Reading the mutations of a nanobody against a tetratricopeptide repeat protein

The target is a tetratricopeptide repeat protein from Roseburia inulinivorans: MKLLDLPLAEKNMLSALDFAEKSNDLISIGCAYRGLGEILKSSDKAEDAAVYFEKAITAFQKAGDTYGVEEVKELMSK

The starting nanobody, numbered sequentially like the target, is: EVQLQASGGGLVQPGGSLRLSCAASGITGGIIIESWYRQAPGKQREVVATIAKGGRTEYQDSVEGRFTISRDMAKNTVYLQMNSLKPEDTAVYFCNALILGSGLNLYWGQGTQVTVSS

Folding the sequences together gives this model.
């Protein structure tokens, strides 16, 4: 795909957040927060991204999803 | 320009209550997520409560059951009702908002001091 438009990625991620919140599923919520962090990082907003990566880690920790926690920590170190 | 104004802090005795307000102005986009953070002396800033566009709320374990985040969408204002306050709740409280305008941006308000002292 040749889509370079950050607004479309933002819209898709906000839809994923809405779905995750309605499901009340901590893993889905963690994935949505991780995605928001990735978009912010791609938009050169690393400090803002870190806020959302930490929210993702918290959600994954509450869910007991150690793979999710490790994945976000790797994203933060790059 | 988006601005967040946090207010409602003060000095209160243990067991008391306070209500913080975070009024948003200059918004041309949609508010996606709003949160309250606090920073105690010598500690890192930590998230206290979060409310998402869809209404889902999240709380730090130490405040769940005592604090309530809510919003008034007509006033673009988010509240933090703090009950059964303890000395360990003493901190500067900040609000932030993730807003989608021309792009996705996170905005922070100025802090408001909460002091719980016997």
């Amino acid at each position: 795909m040749k889509l370079l438009d950050l607004p479309l990625a933002e819209k898709n991620m906000l839809s994923a957040l809405d779905f995750a919140e309605k499901s009340n599923d901590l893993i889905s919520i963690g994935c949505a927060y991780r995605g928001l962090g990735e978009i912010l990082k791609s938009s050169d907003k690393a400090e803002d991204a870190a806020v959302y990566f930490e929210k993702a880690i918290t959600a994954f920790q509450k869910a007991g999803d150690t793979y999710g926690v490790e994945e976000v920590k790797e994203l933060m170190s790059k | 320009e988006v601005q967040l104004q946090a207010s409602g802090g003060g000095l209160v005795q243990p067991g008391g209550s306070l209500r913080l307000s975070c009024a948003a102005s200059g918004i041309t986009g949609g508010i996606i997520i709003e949160s309250w953070y606090r920073q105690a002396p010598g500690k890192q800033r930590e998230v206290v409560a979060t409310i998402a566009k869809g209404g889902r709320t999240e709380y730090q374990d130490s405040v769940e059951g005592r604090f309530t985040i809510s919003r008034d969408m007509a006033k673009n204002t988010v509240y933090l009702q703090m009950n059964s306050l303890k000395p360990e709740d003493t901190a500067v409280y900040f609000c932030n908002a993730l807003i989608l305008g021309s792009g996705l941006n996170l905005y922070w308000g100025q802090g408001t001091q909460v002091t719980v002292s016997s």

All structures and binding outcomes here are predictions from modeling, not measurements.

Q: Imagine a variant that differs from the starting design only by R56K. How would its affinity compare?

A: Predicted affinity is far lower. R56, in the binder's CDR2, lies against target E21 and I29 and hydrogen bonds to N24. Lysine gives no reliable bound structure, suggesting that arginine's reach and flat, hydrogen-bonding tip matter beyond its charge. The starting design remains the incumbent, the best so far.

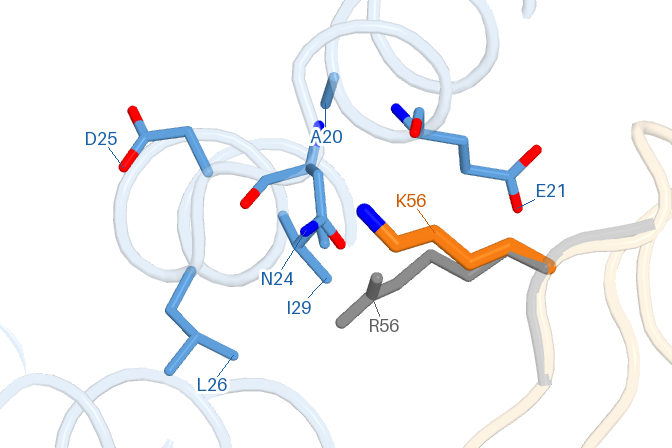
R56K overlaid on the earlier pose near target E21, N24 and I29, with the old side chain gray, the new one orange and target residues blue. The close-ups each come from a single predicted structure, whose polar contacts are dashed; the text goes by what most predictions agree on, which may be fewer bonds.

Q: What does S35G do to the binder's affinity?

A: It lowers predicted affinity sharply. S35 in CDR1 hydrogen bonds to target K55. Glycine removes the hydroxyl and loosens the backbone, and either could explain why no convincing complex emerges.

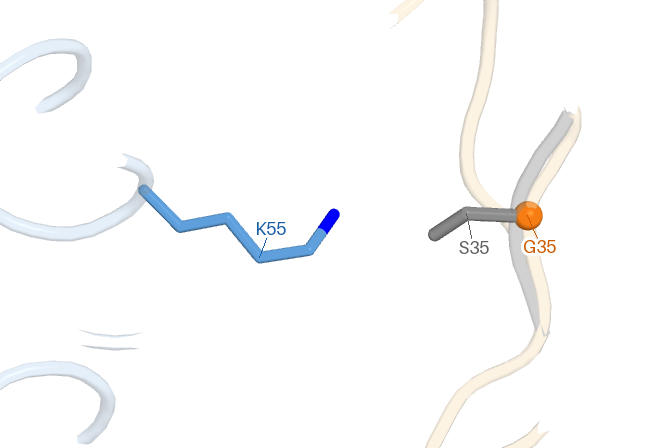
S35G overlaid on the earlier pose beside target K55.

Q: Does A52H improve complementarity with the target?

A: Yes, predicted binding improves. A52 in CDR2 only grazes target E21, whereas histidine rests against E21 and Y33 and hydrogen bonds to Y33. A compact polar ring seems to fill unused space, outweighing the loss of packing between binder L104 and target E10. This variant becomes the incumbent.

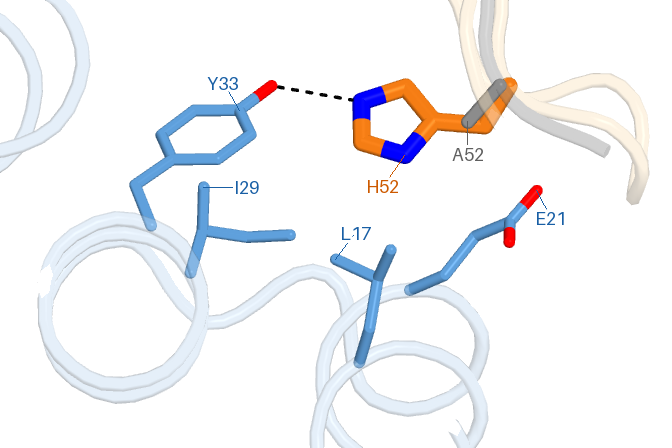
A52H among target L17, E21, I29 and Y33.

Q: If S35K were the only difference from the incumbent, would binding remain the same?

A: No, it is predicted to fall steeply. The serine that bonds to target K55 becomes a long, positive side chain facing another lysine. Repulsion or crowding may be why the model cannot place the binder with confidence.

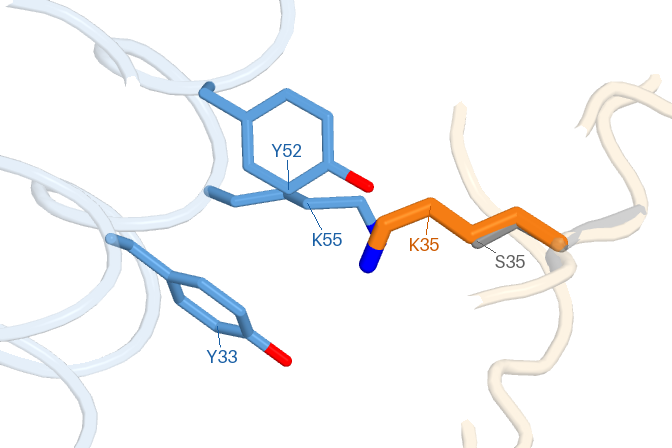
S35K overlaid on the earlier pose near target Y33, Y52 and K55.

Q: Is it true that E58K would leave binding unaffected?

A: No, modeled binding drops greatly. E58 in CDR2 packs against target Y33 and hydrogen bonds to it. Lysine cannot accept such a bond and merely brushes target N24. The binder shifts: its L104 gains target L36, but its I33, S35 and H52 lose contacts with target Y52, K55 and E21, respectively. E58 appears to help hold the whole arrangement in place.

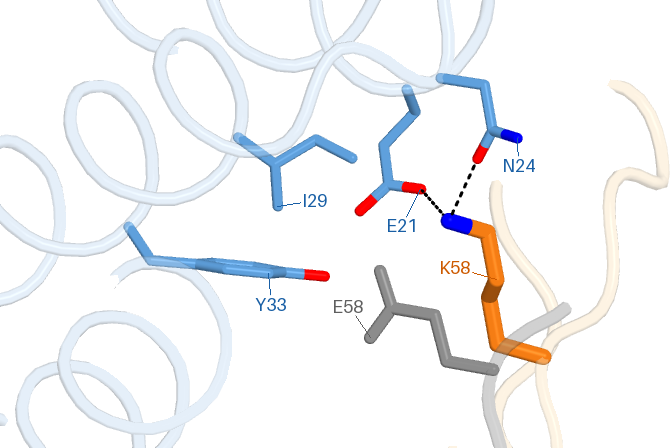
E58K near target N24 and Y33.

Q: Could you tell me whether the I33L variant gains or loses affinity?

A: It loses a great deal of predicted affinity. I33 in CDR1 nestles against target L17, Y33 and Y52. Leucine reaches only Y52, and binder H52 stops packing against target Y33. The two side chains are equally large and similarly greasy, so the branching pattern probably decides the fit.

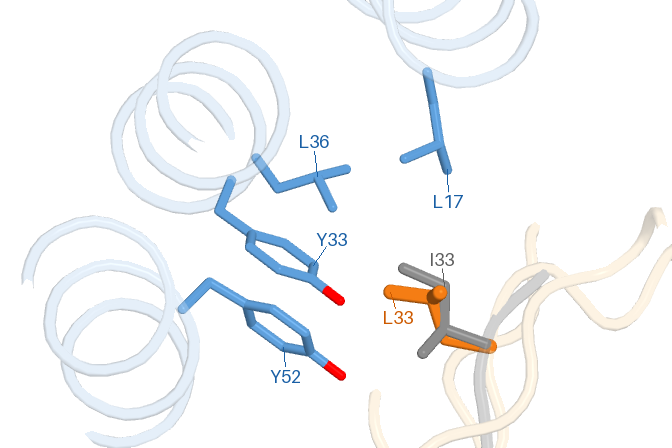
I33L among target L17, Y33, L36 and Y52.

Q: Picture the incumbent with H52R alone. How would its affinity compare?

A: Computed affinity is much lower. Arginine might seem a natural partner for target E21, but it yields no dependable complex. It may be too long and flexible to replace the histidine ring against target E21 and Y33.

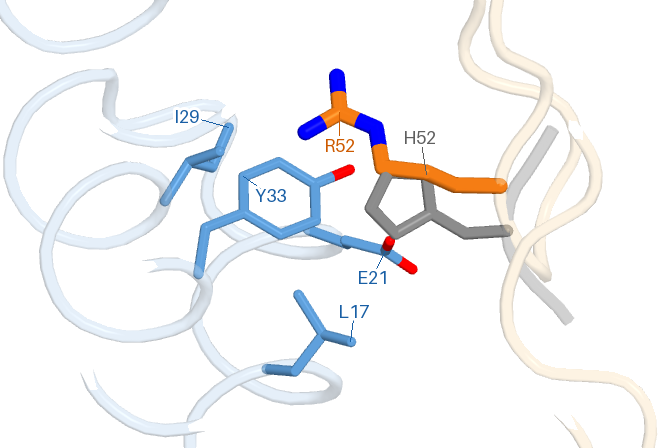
H52R near target E21 and Y33.

Q: What does L106A do to affinity?

A: It lowers predicted affinity. L106 in CDR3 covers target D48, V51 and Y52, while alanine touches only D48. In CDR2, H52 gains a hydrogen bond to target E21 as the backbones of G55 and R56 lose theirs. The missing hydrophobic cover is the likeliest cost.

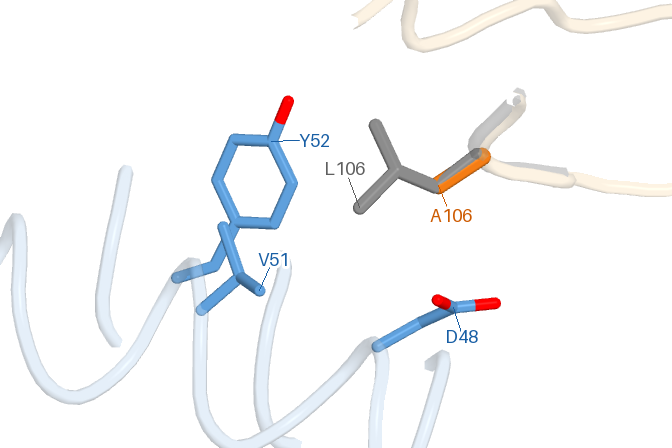
L106A beside target D48, V51 and Y52.

Q: Does S35W give a better fit to the target?

A: No, predicted binding is far worse, with no trustworthy bound structure. Tryptophan puts a bulky ring where a hydroxyl meets target K55. Since glycine and lysine also fare badly, the position seems to need a small hydrogen-bonding side chain.

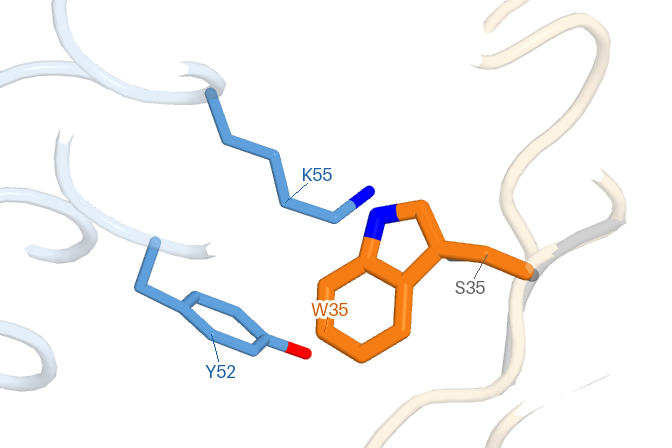
S35W overlaid on the earlier pose near target Y52 and K55.

Q: With I33R as the only change, would binding stay the same?

A: No, a large decrease is predicted, and the binder finds no well-defined placement. Arginine brings a charge into the hydrophobic patch of target L17, Y33 and Y52, and presumably also lacks the shape that leucine fails to supply.

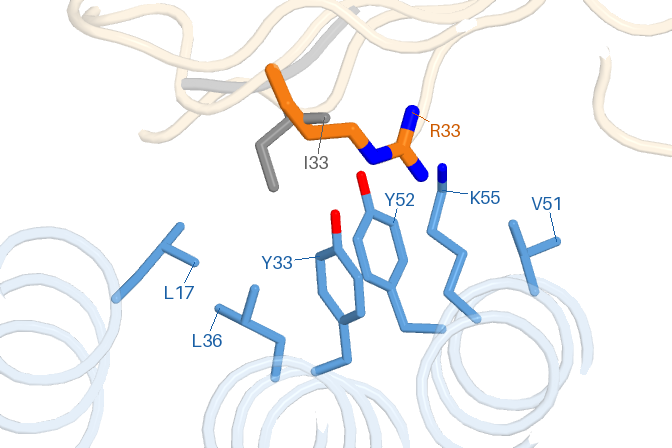
I33R overlaid on the earlier pose near target L17, Y33 and Y52.

Q: Is it true that L98D makes no difference to binding?

A: No, expected binding drops sharply. L98 in CDR3 sits against target L36 and Y52. Aspartate is shorter and costly to bury away from water, which plausibly explains why no credible complex forms in the model.

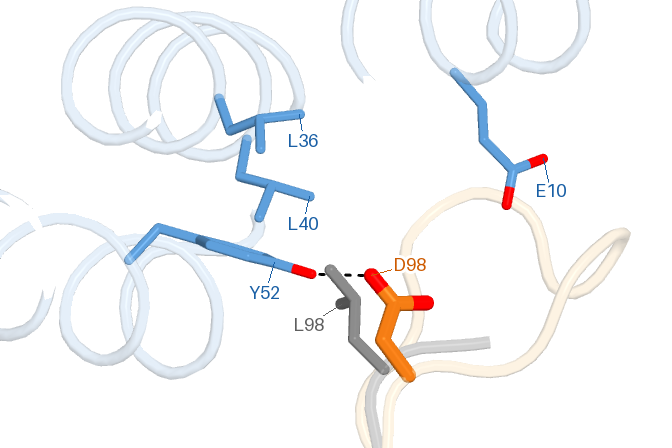
L98D near target L36 and Y52.

Q: Does the H52Y variant gain or lose affinity relative to the incumbent?

A: It loses heavily in the prediction. Like histidine, the binder's new tyrosine packs against target E21 and Y33 and hydrogen bonds to Y33. However, binder R56 loses its packing with target I29, and binder E58 with target Y33. The larger ring may displace its neighbors, though the contacts only partly explain so large a loss.

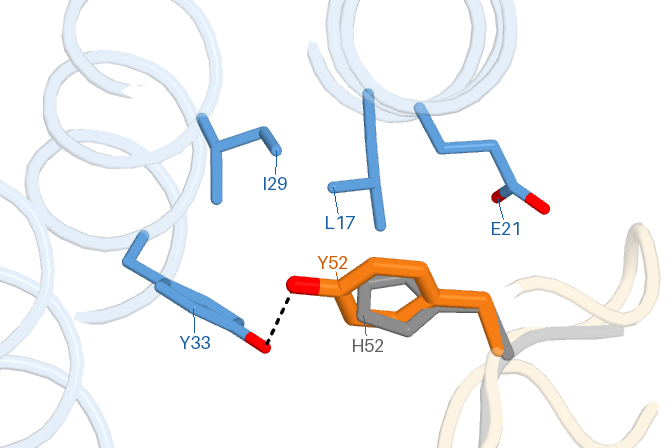
H52Y among target E21, I29 and Y33.

Q: Suppose a variant differs from the incumbent only by G54R. How would its affinity compare?

A: Predicted affinity is higher. G54 in CDR2 offers just a backbone hydrogen bond to target E21. Arginine keeps it, lies along target D18, E21 and K22, and forms a salt bridge with D18. These gains apparently outweigh the nearby like charge of K22 and the loss of the backbone bonds from binder G55 and R56 to E21. G54R joins A52H in the incumbent.

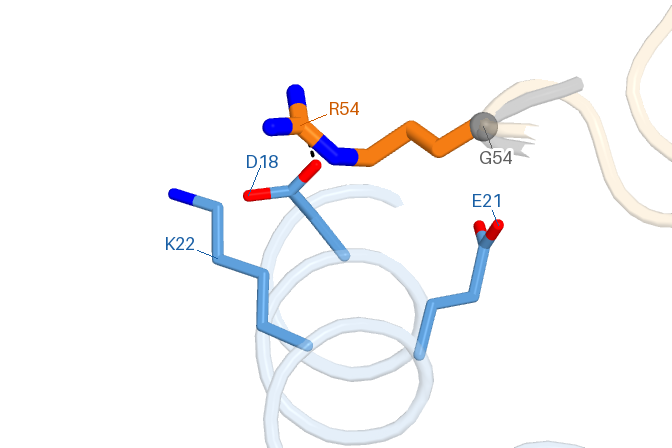
G54R beside target D18, E21 and K22.

Q: What does L106F do to affinity?

A: It greatly lowers predicted affinity and leaves the bound structure uncertain. Phenylalanine is still hydrophobic, but its broad, rigid ring may not fit where leucine meets target D48, V51 and Y52.

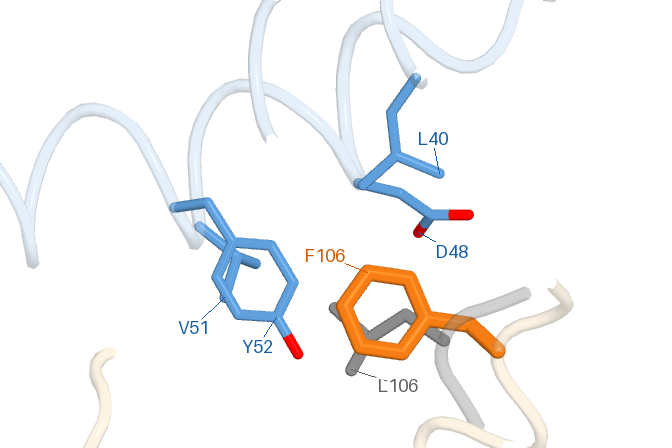
L106F near target L40, D48, V51 and Y52.

Q: Does L106S improve complementarity?

A: No, modeled binding worsens greatly. Serine, like alanine, keeps target D48 but gives up V51 and Y52. Binder L104 also loses target I39, and restored backbone bonds from binder G55 and R56 to target E21 do not compensate. Together, the variants at 106 point to a need for a medium-sized hydrophobic side chain.

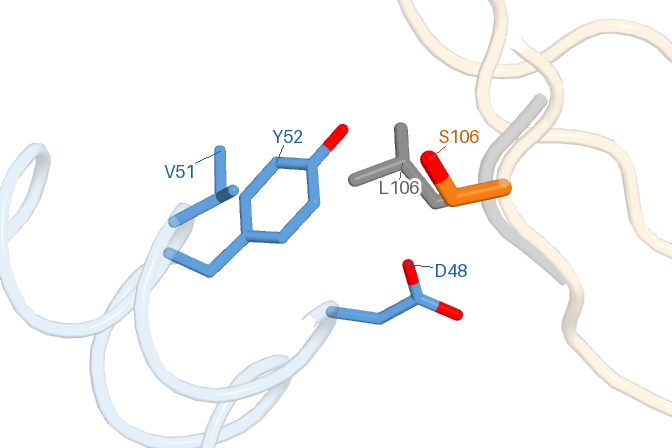
L106S beside target D48, V51 and Y52.

Q: If R54Y were the only difference, would binding remain the same?

A: No, it is predicted to decrease. Tyrosine keeps the packing against target D18, E21 and K22 and the backbone bond to E21, and avoids the like charge, but it cannot form the salt bridge with D18. Elsewhere, binder G55 and R56 regain their backbone bonds to E21, and binder L104 trades target I39 for E10. The salt bridge thus seems to be an important part of arginine's advantage.

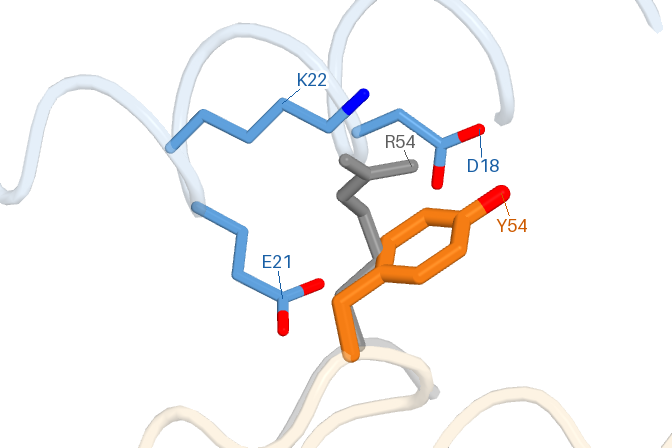
R54Y beside target D18, E21 and K22.

Q: Would Y59W leave binding unaffected?

A: No, computed binding falls a long way. Y59 in CDR2 meets target K62 through a backbone hydrogen bond, which tryptophan preserves. The contacts do not explain this loss, and the incumbent stands.

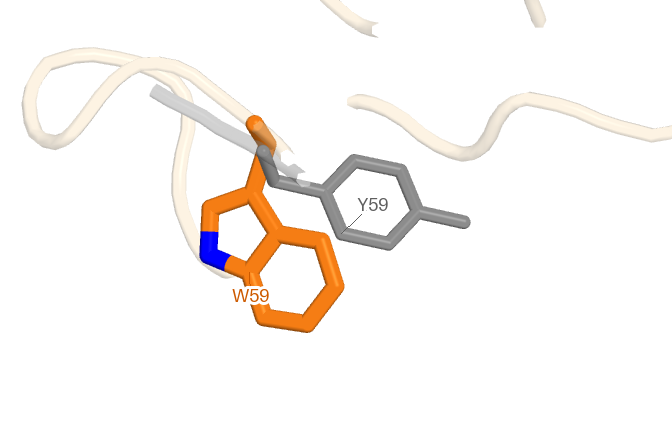
Y59W, with no target residue close enough to be drawn.

The best design overall carries A52H and G54R. It has a confidently modeled interface and is predicted to bind far better than the starting design. Its sequence is: EVQLQASGGGLVQPGGSLRLSCAASGITGGIIIESWYRQAPGKQREVVATIHKRGRTEYQDSVEGRFTISRDMAKNTVYLQMNSLKPEDTAVYFCNALILGSGLNLYWGQGTQVTVSS

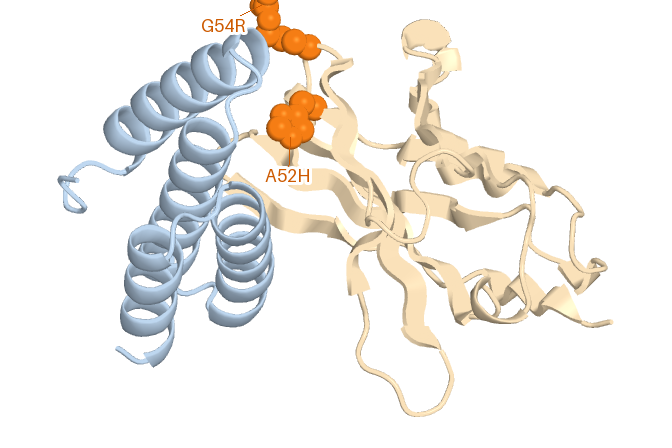
The final complex, with the target pale blue, the binder pale orange and the side chains changed from the start as orange spheres.

The predictions favor a binder that covers the target's hydrophobic helical face with closely fitting aliphatic side chains: I33 against target L17, Y33 and Y52, L98 against L36 and Y52, and L106 against D48, V51 and Y52. Binder I32 and L100 on target L14, and L104 on target I39 and L40, extend this cover, though they are untested by mutation.

Around that core, the models favor specific polar partners. A small serine at binder position 35 serves target K55, and histidine at 52 and glutamate at 58 both engage target Y33. Arginine at 54 pairs with target D18, and arginine at 56 spans target E21, N24 and I29. Both predicted gains come from enlarging a tiny CDR2 residue whose side chain contributes little or nothing.

The predictions argue against putting charges into the hydrophobic core, shrinking or enlarging S35 or L106, going larger than histidine at 52, and reversing the charge at 58. Even R56K, I33L and Y59W, which look conservative, carry large predicted costs against this target.